Interviewer: How does a small helical binder grip an open sheet where aromatic and aliphatic side chains lie among polar and charged ones? That is the problem posed by this site on an RHS repeat protein from Escherichia coli, and our sequence may be just one domain of that protein.

The target is: GSTKQMAWSRYGQLLAFTDCSGYTTRYEYDRYGQQIAVHREEGISTYSSYNPRGQLVSQKDAQGRETRYEYSAAGDLTATISPDGKRSTIAYDKRGRPVSVT

The starting minibinder, 70 residues long, is: GVGRAARLILEIARRAGGSPEESIKKIADEQPALVQRVKSRLPDVSEREINAAIFRVRRELRAELEAEAQ

This is the structural model for those sequences.
Amino acid sequence: GSTKQMAWSRYGQLLAFTDCSGYTTRYEYDRYGQQIAVHREEGISTYSSYNPRGQLVSQKDAQGRETRYEYSAAGDLTATISPDGKRSTIAYDKRGRPVSVT
Amino acid sequence: GVGRAARLILEIARRAGGSPEESIKKIADEQPALVQRVKSRLPDVSEREINAAIFRVRRELRAELEAEAQ
């Protein structure tokens, strides 16, 4: 429809999307092009951060609840830490397949 | 690995038969979770390659919109 609109950066990143209801979602990126924020209407925003290797290490919801992620030297996800601090770990076999979640 | 990641991302974005506009929004809305999902399916592909694949898919969808407008 004619009411959907998009705004783009000069680098081709989506900066804003306005749906048919007129609701606009806005997106922020760091200097490496990684998405660091999504801003929805009514102050509902989420935030993401990355380590120097470009891997997602943190995601915060609109209530400030943070989920964190850890990785092995090989780049495999080894842990997810929920907002309450509960740690879930992932083990891999020698072929890199996940074999357990604790 | 960018090409394999791009193909998977397109499959995920289009599986419900959504328009190119809706696929673009879905990818942008879910980008961090999408990276994790693709990494789990393609463990030999780095996050940097997955991010590059997302950029490529967005460009392809945008080109599709422009072609449809003609």
């Amino acid at each position: 429809g004619s009411t959907k609109q998009m705004a783009w950066s000069r680098y081709g990143q989506l900066l804003a999307f306005t749906d048919c209801s007129g609701y606009t979602t806005r997106y922020e990126y760091d200097r490496y092009g990684q998405q660091i924020a999504v801003h929805r209407e009514e102050g509902i925003s989420t935030y993401s951060s990355y380590n120097p290797r470009g891997q997602l290490v943190s995601q915060k919801d609109a209530q400030g609840r943070e989920t964190r992620y850890e990785y092995s030297a090989a780049g495999d996800l080894t842990a997810t830490i929920s907002p309450d601090g509960k740690r879930s770990t992932i083990a891999y076999d020698k072929r890199g397949r996940p074999v357990s979640v604790t | 690995g960018v090409g394999r990641a791009a193909r998977l991302i397109l499959e995920i974005a289009r599986r419900a038969g959504g328009s190119p506009e809706e696929s673009i929004k879905k990818i942008a809305d879910e980008q961090p979770a999408l990276v994790q999902r693709v990494k789990s399916r393609l463990p030999d592909v780095s996050e940097r390659e997955i991010n590059a694949a997302i950029f490529r898919v967005r460009r392809e969808l945008r080109a599709e919109l422009e072609a449809e407008a003609q």

Designer: It has to cover nonpolar surface while giving partners to the polar groups it takes away from water. This binder approaches with its second and third helices. All the structures and binding changes I describe are computational predictions, not experimental observations. Each round tests a replacement against the reference, meaning the best design so far.

Interviewer: The binder's K25, in helix 2, rests against the target's F17. How do you rate K25->Y for binding?

Designer: Harmful, most likely, so the starting design remains the reference. No reliable bound arrangement is predicted. Tyrosine might seem a natural partner for phenylalanine, but its rigid ring may not fit where a flexible lysine does.

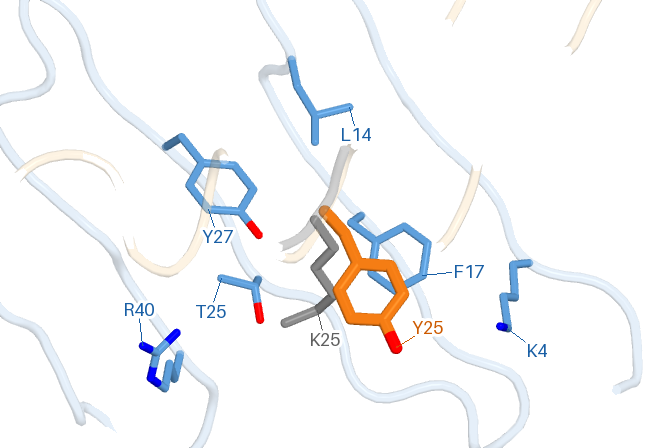
K25->Y, with the old side chain gray, the new one orange, and target residues including F17, T25 and Y27 blue. These views use one predicted model apiece and draw its polar contacts as dashes; the description keeps to bonds found in a majority of the models.

Interviewer: The binder's L65, in helix 3, touches the target's M6. Hypothetically, would L65->A make binding worse or better?

Designer: Far better, by prediction, and A65 enters the reference. Alanine has no lasting contact with the target, so the contacts don't explain the gain. It may help by favoring the helix, or by removing bulk that hinders the fit nearby.

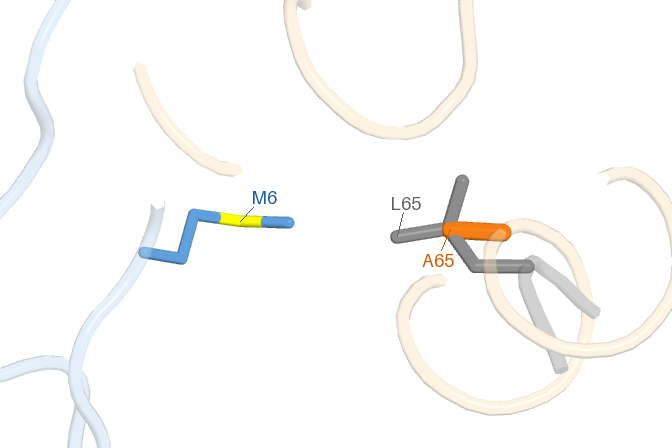
L65->A beside the target's M6.

Interviewer: In this reference, I24 of helix 2 nestles among the target's M6, W8 and L14. What would you expect I24->V to do to binding strength, if anything?

Designer: Probably weaken it greatly, so I24 stays. The variant cannot be placed on the target with confidence. Valine is only one carbon smaller, which suggests that this nonpolar patch needs the full reach of isoleucine.

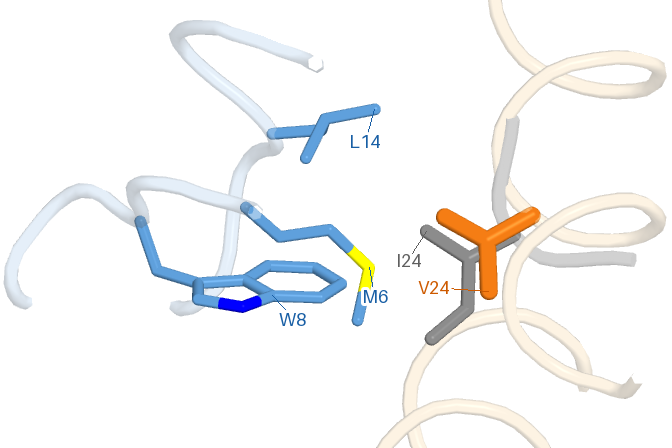
I24->V with the target's M6, W8 and L14.

Interviewer: P43 lies in a binder loop and makes no regular contact with the target. Would the binder bind better or worse after P43->A?

Designer: Much worse, the prediction says, and the complex becomes uncertain. No lost contact accounts for that. Proline restricts the backbone, so it may shape the loop that positions the two binding helices. It is kept.

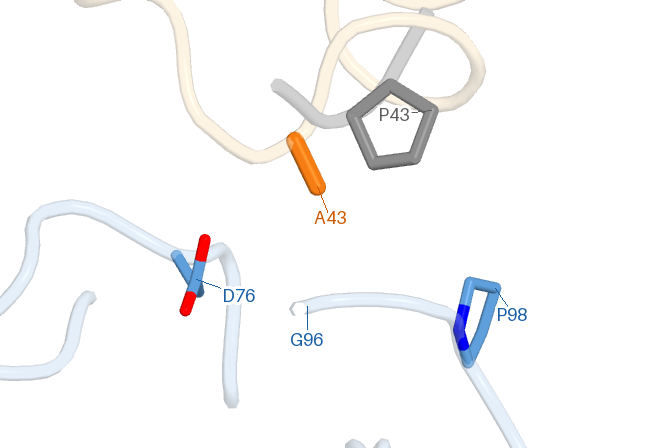
P43->A laid onto the earlier design's pose, with the target's D76, G96 and P98.

Interviewer: The binder's R48, in helix 3, hydrogen-bonds to the target backbone at P52 and R53. Quick check on R48->L: gain, loss, or wash?

Designer: A large predicted loss, with no dependable binding geometry. Leucine's side chain cannot donate hydrogen bonds and has less reach, so it plausibly leaves that target loop unheld.

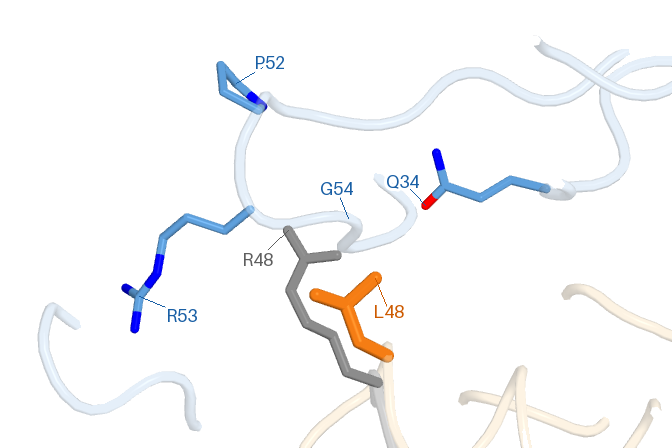
R48->L with the target's Q34, P52, R53 and G54.

Interviewer: Starting again from that arginine and its bonds to the target backbone, rate R48->H.

Designer: Most likely harmful, so R48 stays. Histidine finds no stable contact, although elsewhere the binder's E21 now meets the target's F17, and its R58 hydrogen-bonds to the backbone of the target's G12. Histidine can donate a hydrogen bond, but seems too short to deliver it here.

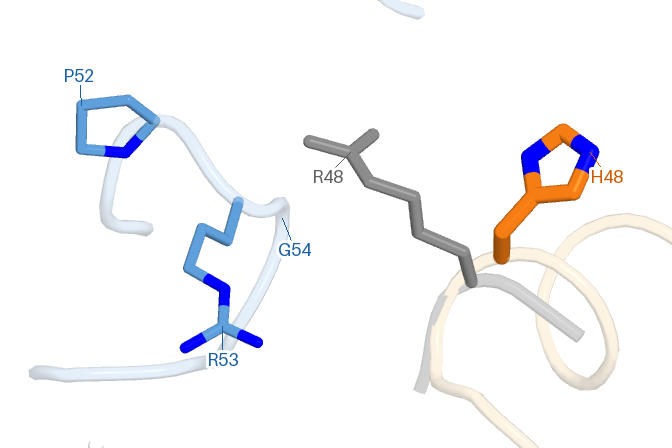
R48->H with the target's P52, R53 and G54.

Interviewer: Back to the binder's K25, lying against the target's F17. Hypothetically, would K25->V make binding worse or better?

Designer: Better, as modelled, and V25 joins A65 in the reference. Valine keeps the contact with F17, and the binder's D29 gains a salt bridge to the target's R40. Meanwhile the binder's I24 loses touch with the target's L14, and its Q36 loses a hydrogen bond to the target's Y71. I infer that a compact nonpolar group covers the ring without bringing along lysine's charge or tyrosine's bulk.

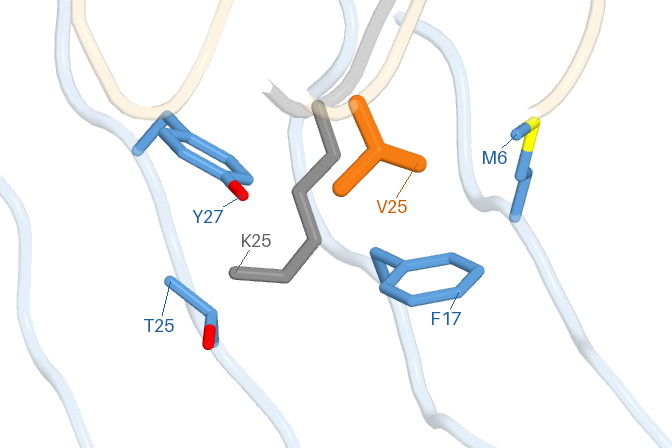
K25->V with the target's M6, F17, T25 and Y27.

Interviewer: The binder's F55, in helix 3, leans on the target's Y11. What, if anything, should F55->I do to binding strength?

Designer: Probably nothing, and the reference keeps F55. Isoleucine touches the target's Q13 instead. This loop appears to accept a nonpolar neighbor without requiring an aromatic ring.

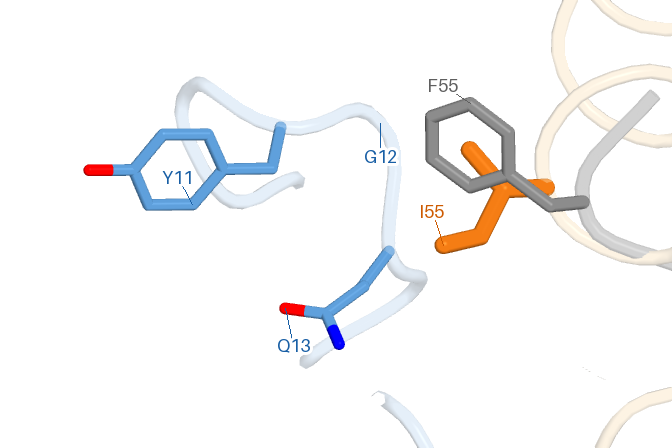
F55->I with the target's Y11, G12 and Q13.

Interviewer: The binder's R48 now lies along the target's Y32 and R53 and hydrogen-bonds to the P52 backbone. Would binding be better or worse after R48->Y?

Designer: Far worse, according to the prediction. Yet tyrosine keeps the bond to P52 and touches the target's Q34, R53 and G54, while the binder's Q36 regains its bond to the target's Y71. A full set of contacts can therefore mislead. Taken with leucine and histidine, this suggests that arginine's combination of charge, reach and flexibility matters.

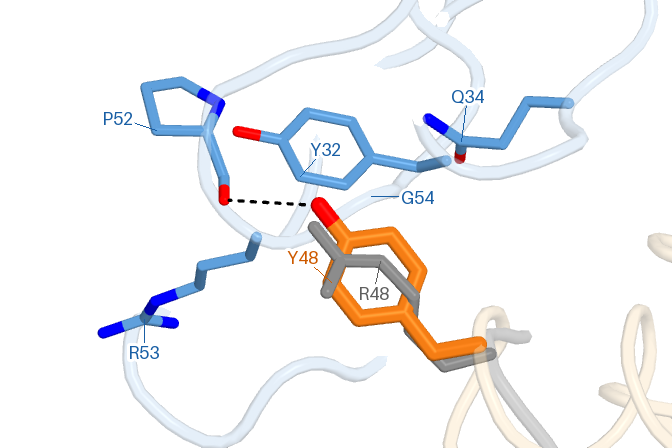
R48->Y with the target's Y32, Q34, P52, R53 and G54.

Interviewer: The binder's V25 sits against the target's F17. Is V25->W a gain, a loss, or a wash?

Designer: A heavy loss is expected, and no convincing complex emerges. V25 stays. Tryptophan and tyrosine both fare poorly here, consistent with too little room for a large ring.

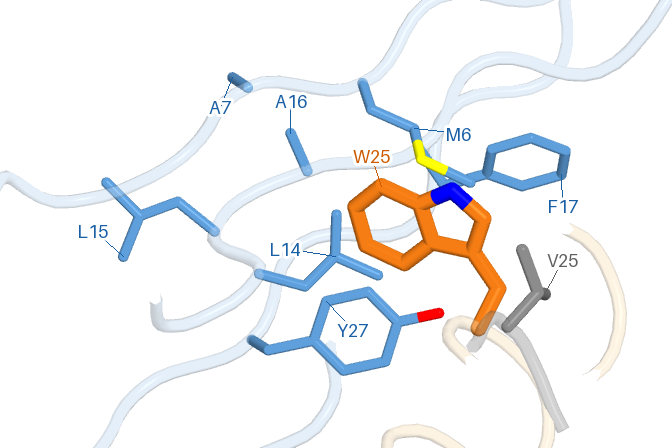
V25->W laid onto the earlier design's pose, with target residues including M6, L14, F17 and Y27.

Interviewer: P32, in the binder's helix 2, only grazes the target's Q35, S48, Y50 and Q59. How do you rate P32->L?

Designer: Very harmful, most likely, so proline is retained. Leucine does settle against the target's S48, Y50 and L56, and those contacts don't explain the loss. Perhaps the added bulk shifts the helix, or proline sets a local shape that the interface depends on.

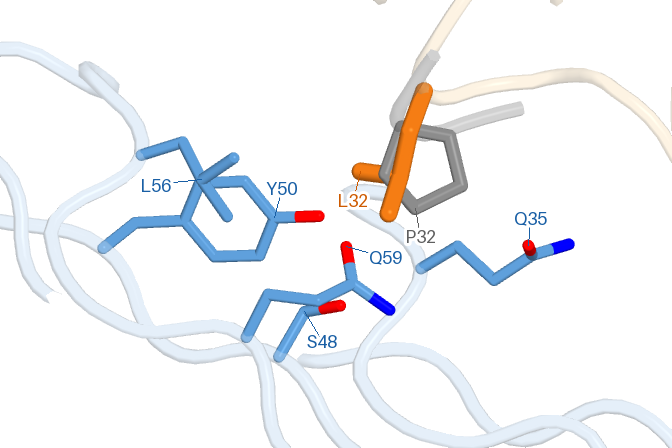
P32->L with the target's Q35, S48, Y50, L56 and Q59.

Interviewer: The binder's R62, in helix 3, lies against the target's W8. In principle, would R62->V make binding worse or better?

Designer: Much worse in the prediction, which leaves the binder's placement unresolved. Arginine can lay its long chain and flat, charged tip against a tryptophan ring. Valine probably falls short, and it is also less suited to a helix.

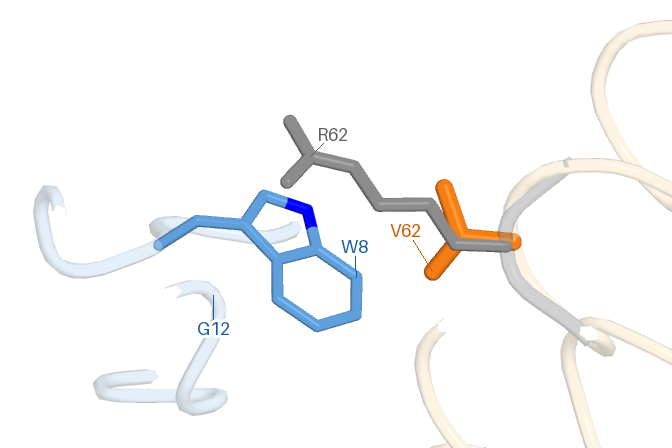
R62->V laid onto the earlier design's pose, with the target's W8 and G12.

Interviewer: Return to the binder's F55, next to the target's Y11. What effect on binding would you expect from F55->M?

Designer: Probably none, so F55 remains. Methionine runs along the target's Y11, G12 and Q13. As with isoleucine, a differently shaped nonpolar side chain seems to serve about equally well.

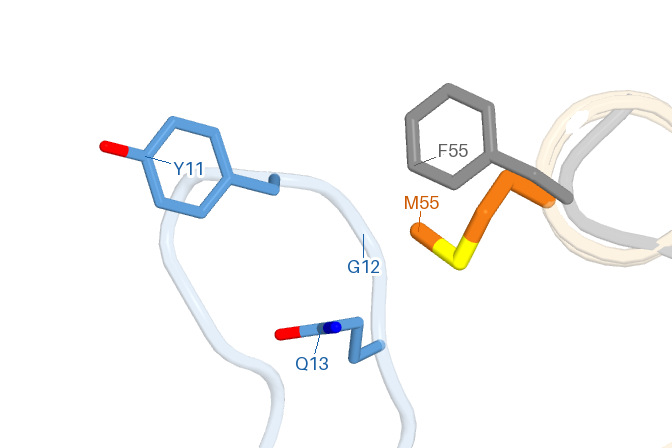
F55->M with the target's Y11, G12 and Q13.

Interviewer: With the binder's R62 still on the target's W8, would it bind better or worse after R62->F?

Designer: Far worse, as computed, with no trustworthy bound structure. Neither a small nonpolar group nor an aromatic one substitutes for arginine. Attraction between its positive charge and the tryptophan ring could be the reason, and R62 stays.

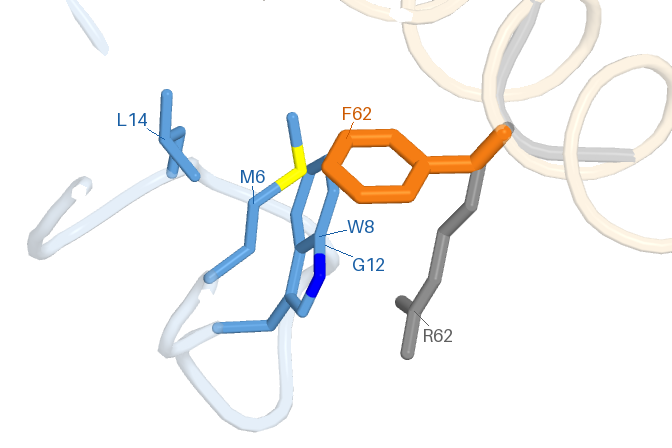
R62->F laid onto the earlier design's pose, with the target's M6, W8, G12 and L14.

Interviewer: E21, in the binder's helix 2, contacts the target's M6. Quick check on E21->F: gain, loss, or wash?

Designer: A large loss is predicted. Phenylalanine touches the target's K4 and M6, and the binder's Q36 bonds to the target's Y71 again, so the contacts give no clear cause. A bulky ring may be awkward beside that charged lysine. E21 is kept.

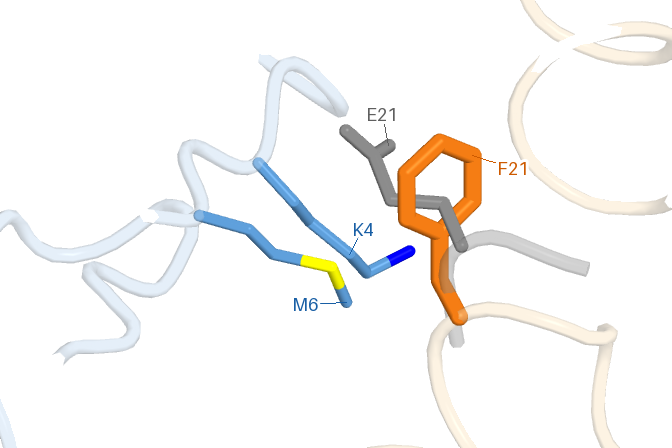
E21->F with the target's K4 and M6.

Interviewer: The binder's F55 still meets the target's Y11. Rate F55->R as a change to binding.

Designer: Most likely very harmful. Arginine holds no persistent contact with the target. Since phenylalanine, isoleucine and methionine are all tolerated, nonpolar character appears to be what this position needs.

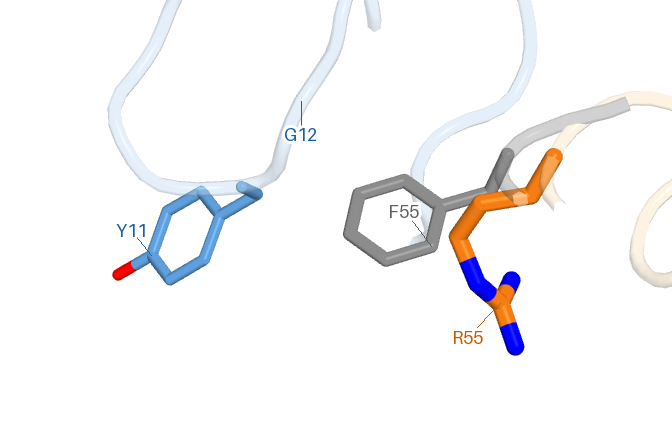
F55->R with the target's Y11 and G12.

Interviewer: The binder's Q31, in helix 2, hydrogen-bonds to the target's G33 backbone and touches its Q35. Hypothetically, would Q31->Y make binding worse or better?

Designer: Worse by a wide predicted margin, so Q31 stays. Tyrosine lies against the target's Q34 and Q35, and the binder's P32 gains contact with the target's Q59, but the backbone hydrogen bond is gone. The added contact presumably cannot make up for a well-placed amide.

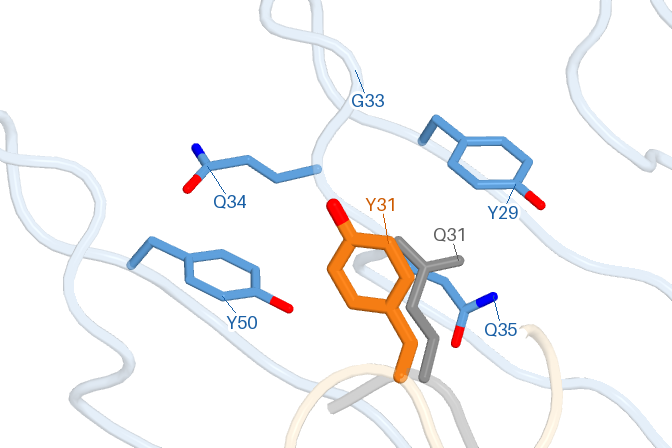
Q31->Y with the target's Y29, G33, Q34, Q35 and Y50.

Interviewer: The binder's R58, in helix 3, rests on the target's W8. What would you expect R58->M to do to binding strength?

Designer: Probably strengthen it, and M58 is carried into the reference. Methionine stays on W8. The binder's I24, N51 and F55 gain contact with the target's L14, G33 and Q13, respectively, while its Q36 leaves the target's L56. A flexible, uncharged chain may fit this spot by the tryptophan better and let the neighbors settle in.

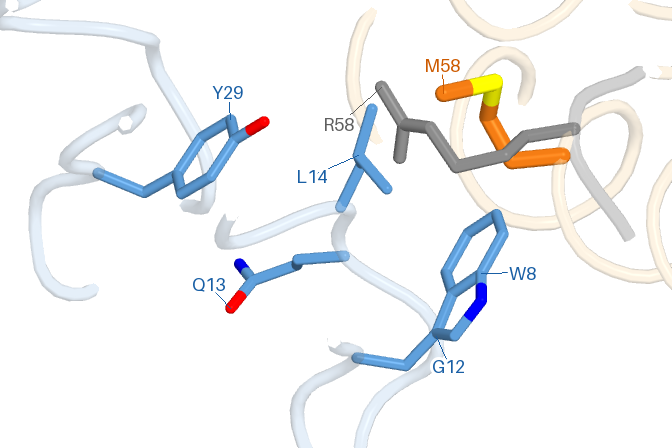
R58->M with the target's W8, G12, Q13, L14 and Y29.

Interviewer: The binder's E21 remains against the target's M6. Would binding be better or worse after E21->S?

Designer: Neither; it is predicted to be similar, so the reference is unchanged. Serine only brushes M6, and the binder's N51 loses contact with the target's G33. Glutamate's charge seems dispensable here, which makes bulk or nonpolar character the likelier trouble with phenylalanine.

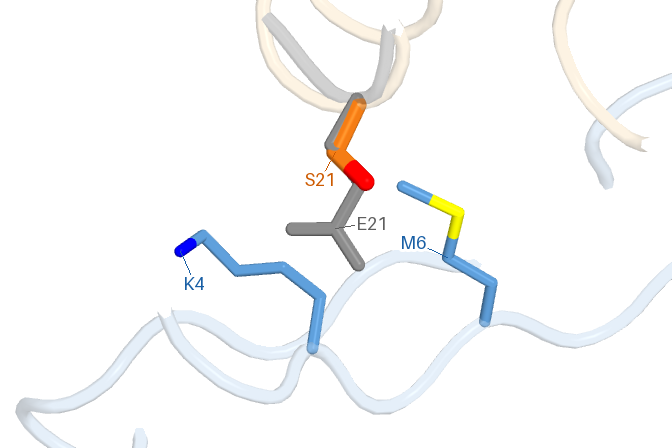
E21->S with the target's K4 and M6.

Interviewer: Which design ranks highest overall?

Designer: The one carrying K25->V/R58->M/L65->A. It is predicted to bind far better than the start, and its interface is modelled with confidence.

Its sequence is: GVGRAARLILEIARRAGGSPEESIVKIADEQPALVQRVKSRLPDVSEREINAAIFRVMRELRAEAEAEAQ

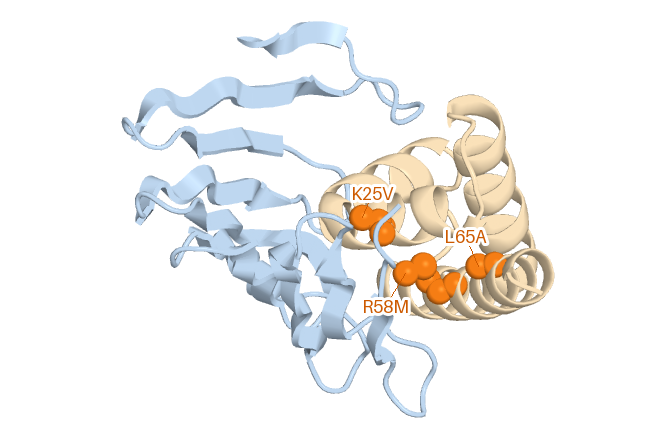
The whole final complex, with the target pale blue, the binder pale orange, and the side chains changed by K25->V/R58->M/L65->A as orange spheres.

Interviewer: So what does this target want from a binder?

Designer: The predictions favor closely sized nonpolar side chains over the target's M6, W8, L14 and F17. On the binder, that means isoleucine at 24, compact valine at 25 and methionine at 58, with a small alanine nearby at 65. They also favor arginine at 62, so positions touching the same tryptophan can call for different chemistry.

Around that patch, they favor polar groups that reach the target's backbone, namely the binder's Q31 and R48. In the final model, the binder's A28 backbone also bonds to the target's Q35, its D29 to the target's Y27 and R40, and its R59 to the target's Y11 backbone, though no round tests those positions. Binder position 55 accepts several nonpolar shapes, and 21 takes glutamate or serine.

The predictions argue against aromatic rings at binder positions 21, 25, 31, 48 and 62, against arginine at 55, and against shortening I24 or giving up R48 or R62. They also favor keeping the binder's P32 and P43, even though one touches the target only modestly and the other has no lasting contact with it.